Substitutions in a minibinder against a Bacillus AraC family regulator

The starting design was a 64-residue minibinder that laid a helix and a strand against an AraC family transcriptional regulator from Bacillus, or possibly one domain of it.

Target sequence: MIYIKPSEWVLAGKTPSKYITYLDHETLYLEKPSLCLYSLKEKTIGHGTTFIILDGSSYCNKRIRLSGALKTEMVQKHACLWIRSENKTSDLFGFDSNYPNSGFGTTSWKDYHITLDIPHNCQTLGLGVELNGSGKVWLNDIKLEIVDNTVPLTYYVIKNV

Starting design: EYDKKDYEGAEQITASELTEIERLLVRAAYNKYAEDNGLPYSVVYGDYRFTVDENARILRKRLN

In silico complex, binder last:
Amino acid sequence: MIYIKPSEWVLAGKTPSKYITYLDHETLYLEKPSLCLYSLKEKTIGHGTTFIILDGSSYCNKRIRLSGALKTEMVQKHACLWIRSENKTSDLFGFDSNYPNSGFGTTSWKDYHITLDIPHNCQTLGLGVELNGSGKVWLNDIKLEIVDNTVPLTYYVIKNV
Amino acid sequence: EYDKKDYEGAEQITASELTEIERLLVRAAYNKYAEDNGLPYSVVYGDYRFTVDENARILRKRLN
Repeated sequence: MIYIKPSEWVLAGKTPSKYITYLDHETLYLEKPSLCLYSLKEKTIGHGTTFIILDGSSYCNKRIRLSGALKTEMVQKHACLWIRSENKTSDLFGFDSNYPNSGFGTTSWKDYHITLDIPHNCQTLGLGVELNGSGKVWLNDIKLEIVDNTVPLTYYVIKNV
Repeated sequence: EYDKKDYEGAEQITASELTEIERLLVRAAYNKYAEDNGLPYSVVYGDYRFTVDENARILRKRLN
């Protein structure tokens, strides 16, 4: 459902100069190239992310599920999917979903998902993969789906301001 | 730890000088990263790095 177009994905973080994001044509999943995010050095103190923003208005009042496949190499702290809803009625309002099943070390492809309820006033969705510290993570097979209430919410840390 | 060389040659700009997509990206990166971890933070988009520095000033640096 979501195609990886390299020009749409942005690199951000506290130290984005320590990280690279690119479309890796040599690491395939389901015969498709993977979006890679990696640290330039083996000992990296920092955080980096590669993400997109989407129009969120059609997801208002819906339960949605973000799914993606992650592969990791020598991840020293963690790598995980993330998604946040944003609105323009509050400067500090948004939902963040970050759950404990994150990539660590070196793993083959694993499926991850985040299920959350989108508030009525959502304007944008931000979504992507983050890397804390050093290592490499690949992302592929990204899907964003509206689901019914029989699909349980994933565990997350609620941010309030 | 941040590296001041990333800011070398950057231009201070105002929020009104950002395009709408740049503004949305800077805000999304803030909410994802900087709210819990403080300033500074950056986002790379197009030919530029945009940074909100430790004094909350917006810096724009051309990357090529």

The binder's first helix lay across a sheet bearing the target's Val10, Phe51, Ile53 and Trp82, bordered by the charged Arg84 and Glu86. Its first strand paired with the target backbone at Leu11 and Gly13, and the intervening loop passed target Lys14. All structures and binding effects here are computed, not measured, and may be mistaken. Each design was compared with the reference, the best design up to that point.

Asp36Ala, in the binder's first helix, made the modelled interaction far weaker. The aspartate had no steady target contact, yet without it the binder found no reliable placement. The contacts did not explain this.

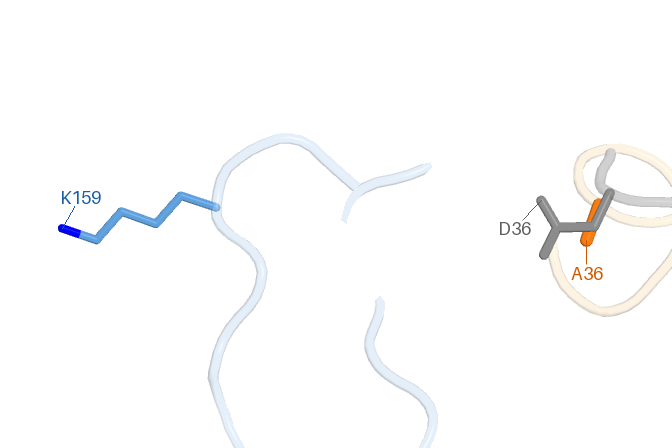
Asp36Ala near target Lys159, with the old side chain gray, the new one orange and target residues blue. The close-ups each come from a single predicted structure, whose polar contacts are dashed; the description keeps to bonds found in a majority of the models.

With Ala28Trp, midway along that helix, the modelled interface improved greatly. Alanine had touched only target Phe51, whereas tryptophan spread over Ile53, Trp82, Arg84, Glu86, Leu125 and Gly126. The large ring probably covered surface that a methyl group left bare, outweighing some packing lost by binder Ile21 and Leu25. This design became the reference.

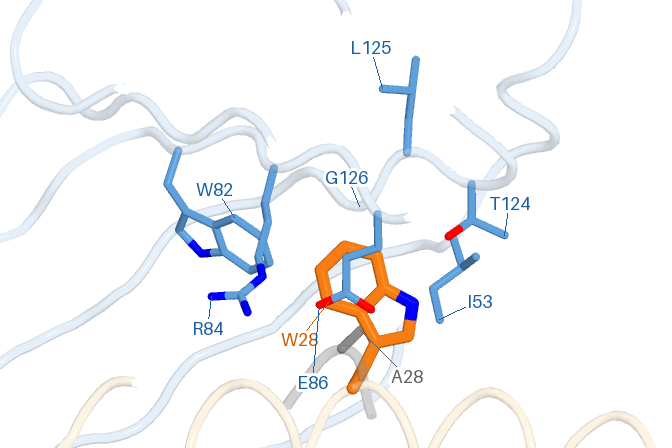
Ala28Trp with target Ile53, Trp82, Arg84, Glu86, Thr124, Leu125 and Gly126.

Val44Ile, in the pairing strand, weakened the modelled interaction. Isoleucine kept valine's backbone hydrogen bonding and packing with target Leu11 and also reached Pro16. The added contact brought no benefit, for no evident reason, and valine stayed.

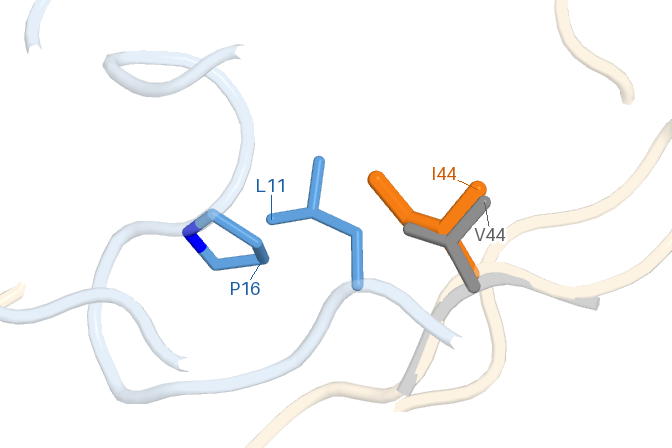
Val44Ile beside target Leu11 and Pro16.

Tyr2Phe and Leu25His came together, and the modelled interface deteriorated sharply, leaving no dependable binding position. Tyr2, in the N-terminal loop, had only grazed target Lys14 and Thr15, while Leu25, in the helix, had packed against target Val10. A polar histidine may suit that hydrophobic patch poorly, but the two effects could not be separated.

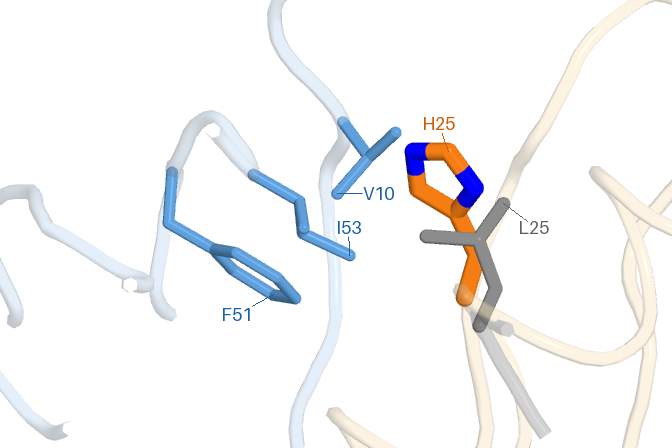
Leu25His with target Val10, Phe51 and Ile53.

Asn31Arg left the modelled interaction much weaker. The helix asparagine had packed against target Glu86 and hydrogen-bonded to it. Arginine instead put its positive charge near target Arg84, and the binder shifted. Repulsion is the likely cause: an acidic neighbor does not guarantee a salt bridge when a basic one is also within reach.

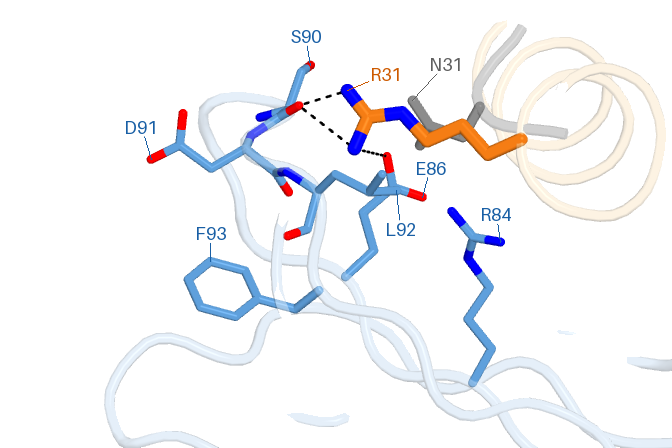
Asn31Arg with target Arg84, Glu86, Ser90, Asp91, Leu92 and Phe93.

The next design carried Leu25Ala, and its modelled interface deteriorated markedly. Alanine still touched target Val10, but the salt bridge from binder Glu35 to target Arg84 vanished, as did packing of binder Tyr41 and Val43 on target Gly13 and Ala12. Despite new contacts elsewhere, this suggested that leucine's bulk helped seat the helix and strand.

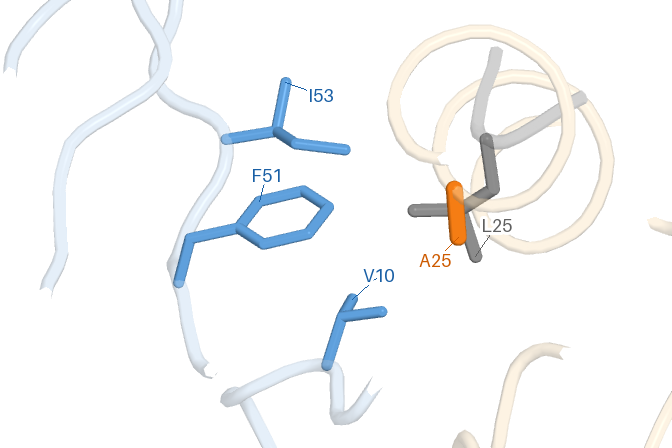
Leu25Ala with target Val10, Phe51 and Ile53.

Combining Trp28Tyr with Leu39Glu made the modelled interaction far stronger. Tyrosine kept the packing on target Trp82 and Arg84, gave up tryptophan's other contacts and picked up Phe51. Binder Leu25 regained target Phe51 and Ile53, perhaps because the smaller ring left it room. In the loop, Leu39 had scarcely reached target Lys14, whereas glutamate formed a salt bridge with it. Either substitution or both could account for the gain, and both entered the new reference.

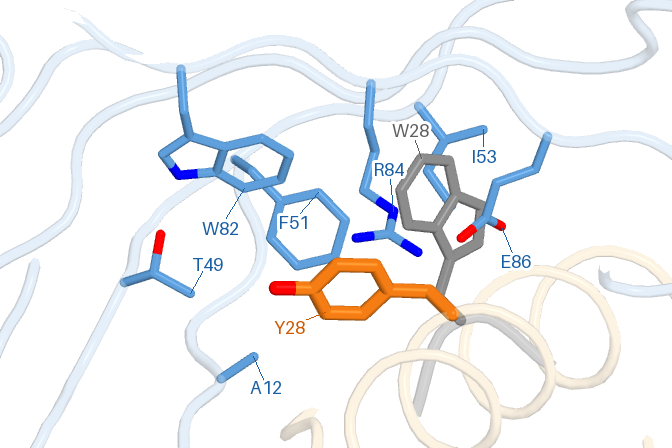
Trp28Tyr with target Ala12, Thr49, Phe51, Ile53, Trp82, Arg84 and Glu86.

After Lys5Glu, in the N-terminal loop, the modelled interaction was essentially unchanged. Neither side chain engaged the target steadily. Nearby, binder Asp3 gained a salt bridge to target Lys18 and Asp6 added contacts with target Thr15 and Ser17, but with no net advantage the reference kept lysine.

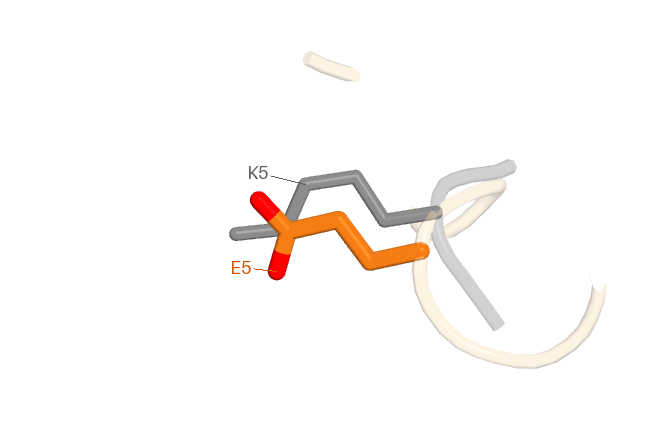
Lys5Glu, with no target residue close enough to be drawn.

The modelled interface deteriorated with Glu35Gln, near the end of the first helix. The salt bridge to target Arg84 became a neutral hydrogen bond, and binder Arg27 lost its hydrogen bond to the backbone of target Asn87. Since glutamine is nearly the same shape as glutamate, the charge itself probably mattered.

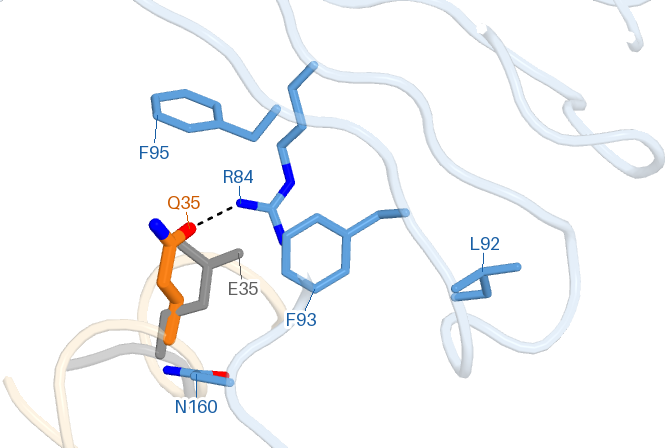
Glu35Gln with target Arg84, Leu92, Phe93, Phe95 and Asn160.

Glu35Val paired with Arg49His also gave a weaker modelled interaction. Valine packed on target Leu92 but could not bridge to Arg84. In the binder's second strand, histidine packed on target Pro16, which arginine had only brushed. Binder Leu24, Leu25 and Arg27 also lost contacts. The missing salt bridge fits the glutamine result, though histidine's share is unknown.

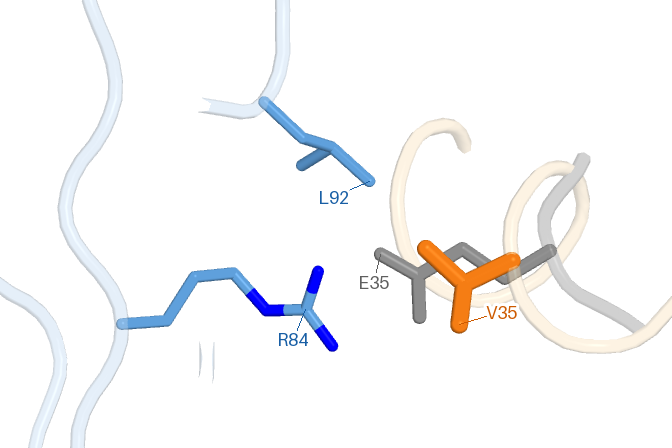
Glu35Val with target Arg84 and Leu92.

When Leu25Val and Tyr28Val were made together, the modelled interaction got weaker. Position 25 lost target Val10 and Phe51, keeping only Ile53, and position 28 lost target Trp82 and Arg84, keeping only Phe51. Short, branched valines probably underfilled this surface, and they also favor helices less. Neither substitution was isolated.

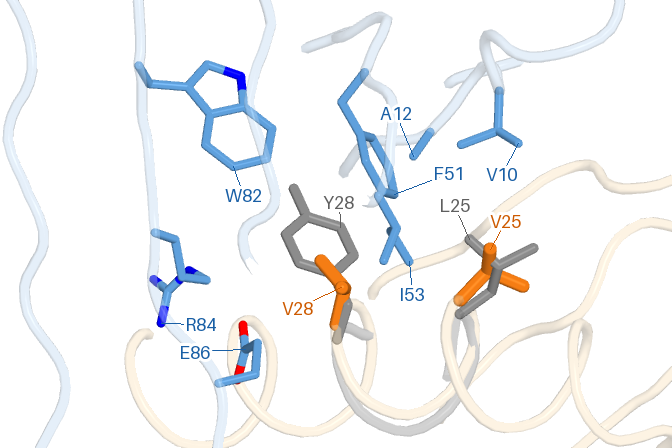
Tyr28Val and Leu25Val with target Val10, Ala12, Phe51, Ile53, Trp82, Arg84 and Glu86.

Pro40Ser with Tyr41Arg, where the loop enters the pairing strand, caused a large deterioration in the modelled interface. Serine, like proline, hardly met target Lys14. Tyrosine had packed on target Gly13, Lys14 and His47; arginine lost His47 and brought a like charge close to Lys14. The binder moved, and its Tyr28 left target Trp82. Repulsion is plausible, although losing the rigid proline may also have contributed.

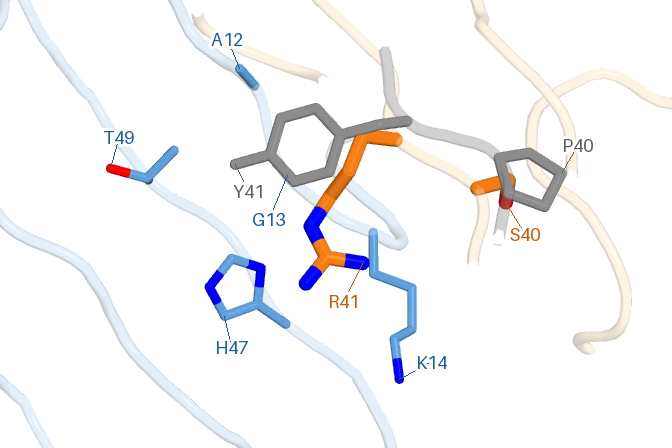
Tyr41Arg and Pro40Ser with target Ala12, Gly13, Lys14, His47 and Thr49.

Arg49Ile improved the modelled interface. Arginine had made only glancing contact with target Pro16 and Ser17, and isoleucine just skimmed Pro16, so direct contacts explained little. Binder Tyr2, however, now packed on target Lys14, Thr15 and Ile45, while binder Leu24 left target Ile53. The benefit may have come indirectly, through a better-seated N-terminal loop. This design became the reference.

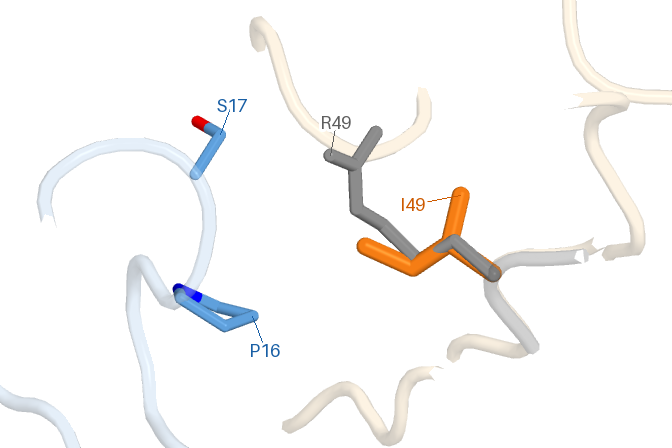
Arg49Ile near target Pro16 and Ser17.

Asp6Asn, in that loop, produced a weaker modelled interaction. Aspartate had packed along target Thr15, Pro16 and Ser17, hydrogen-bonding to both the side chain and backbone of Ser17. Asparagine kept only the Pro16 packing and the side-chain bond, and binder Tyr2 lost its packing on target Lys14, Thr15 and Ile45. A carboxylate accepts hydrogen bonds through both oxygens, which may anchor the loop better at the start of this target helix.

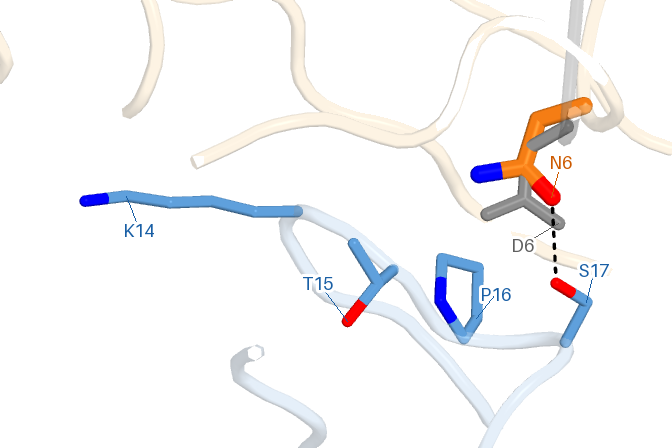
Asp6Asn with target Lys14, Thr15, Pro16 and Ser17.

Val44Thr made no appreciable difference to the modelled interaction. The backbone pairing with target Leu11 survived, while valine's packing on Leu11 and Pro16 gave way to an additional hydrogen bond to the Leu11 backbone. Taken with the isoleucine result, this suggested that compact size mattered more here than hydrophobicity. Valine was retained.

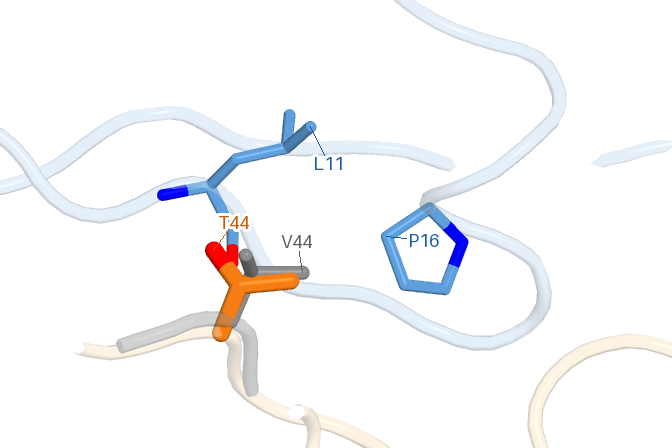
Val44Thr beside target Leu11 and Pro16.

In the design with Leu25Phe and Ser42Asp, the modelled interface deteriorated severely. Phenylalanine touched the same target Val10, Phe51 and Ile53 as leucine, and aspartate preserved serine's strand pairing with target Gly13 and packing on Pro16. Binder Asp6, though, lost its hold on target Thr15, Pro16 and the Ser17 backbone. Contacts at the substituted sites did not explain the drop, and neither change could be singled out.

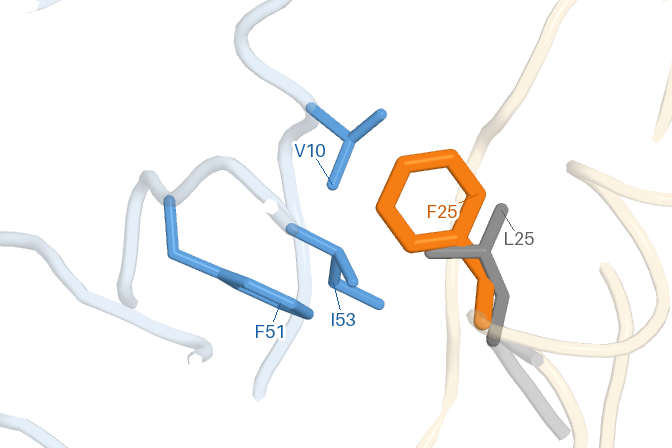
Leu25Phe with target Val10, Phe51 and Ile53.

With Leu25Ile, the modelled interaction became weaker. Leucine had packed on target Val10, Phe51 and Ile53, whereas isoleucine lost Phe51 and only grazed the others. The two are the same size, so leucine's branching farther from the backbone probably gave it the better fit.

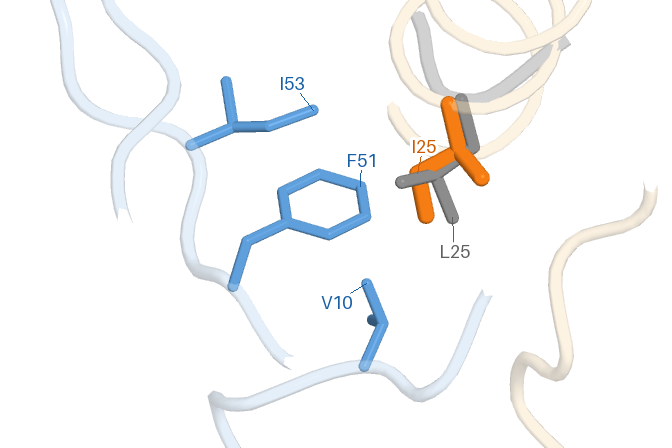
Leu25Ile with target Val10, Phe51 and Ile53.

The best design overall was therefore the reference that took up Arg49Ile. It differed from the start by Ala28Tyr, Leu39Glu and Arg49Ile, and its modelled interaction was far stronger, with a confidently predicted interface.

Final design: EYDKKDYEGAEQITASELTEIERLLVRYAYNKYAEDNGEPYSVVYGDYIFTVDENARILRKRLN

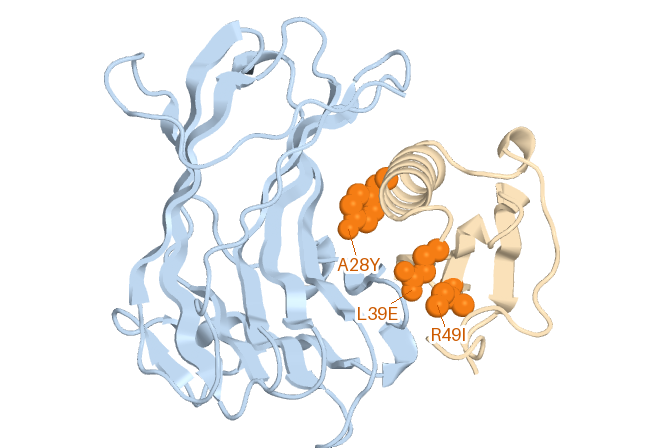
The whole final complex, with the target pale blue, the binder pale orange and side chains that differ from the start as orange spheres.

For this target, the predictions favored a helix presenting leucine at binder position 25 to the target's Val10, Phe51 and Ile53, and an aromatic ring at 28 over Trp82 and Arg84, with tyrosine in the best design. They also favored acidic side chains facing the target's basic ones: Glu35 toward Arg84, and Asp36 and Glu39 toward Lys14, though Glu39 was never tested alone. Asp36 formed that salt bridge in the final model, a possible clue to why alanine fared so badly there. Binder Asn31 supplied a neutral hydrogen bond to target Glu86.

Along the target's Leu11 and Gly13, the preferred designs kept the backbone pairing, with binder Tyr41, Ser42 and a compact valine or threonine at 44. Near target Pro16 and Ser17, they had aspartate at binder position 6 and isoleucine rather than arginine at 49. The predictions argued against replacing Leu25, removing the negative charge at binder positions 6, 35 or 36, and placing arginine at 31 or, less certainly, 41, where it faced the target's own positive charges.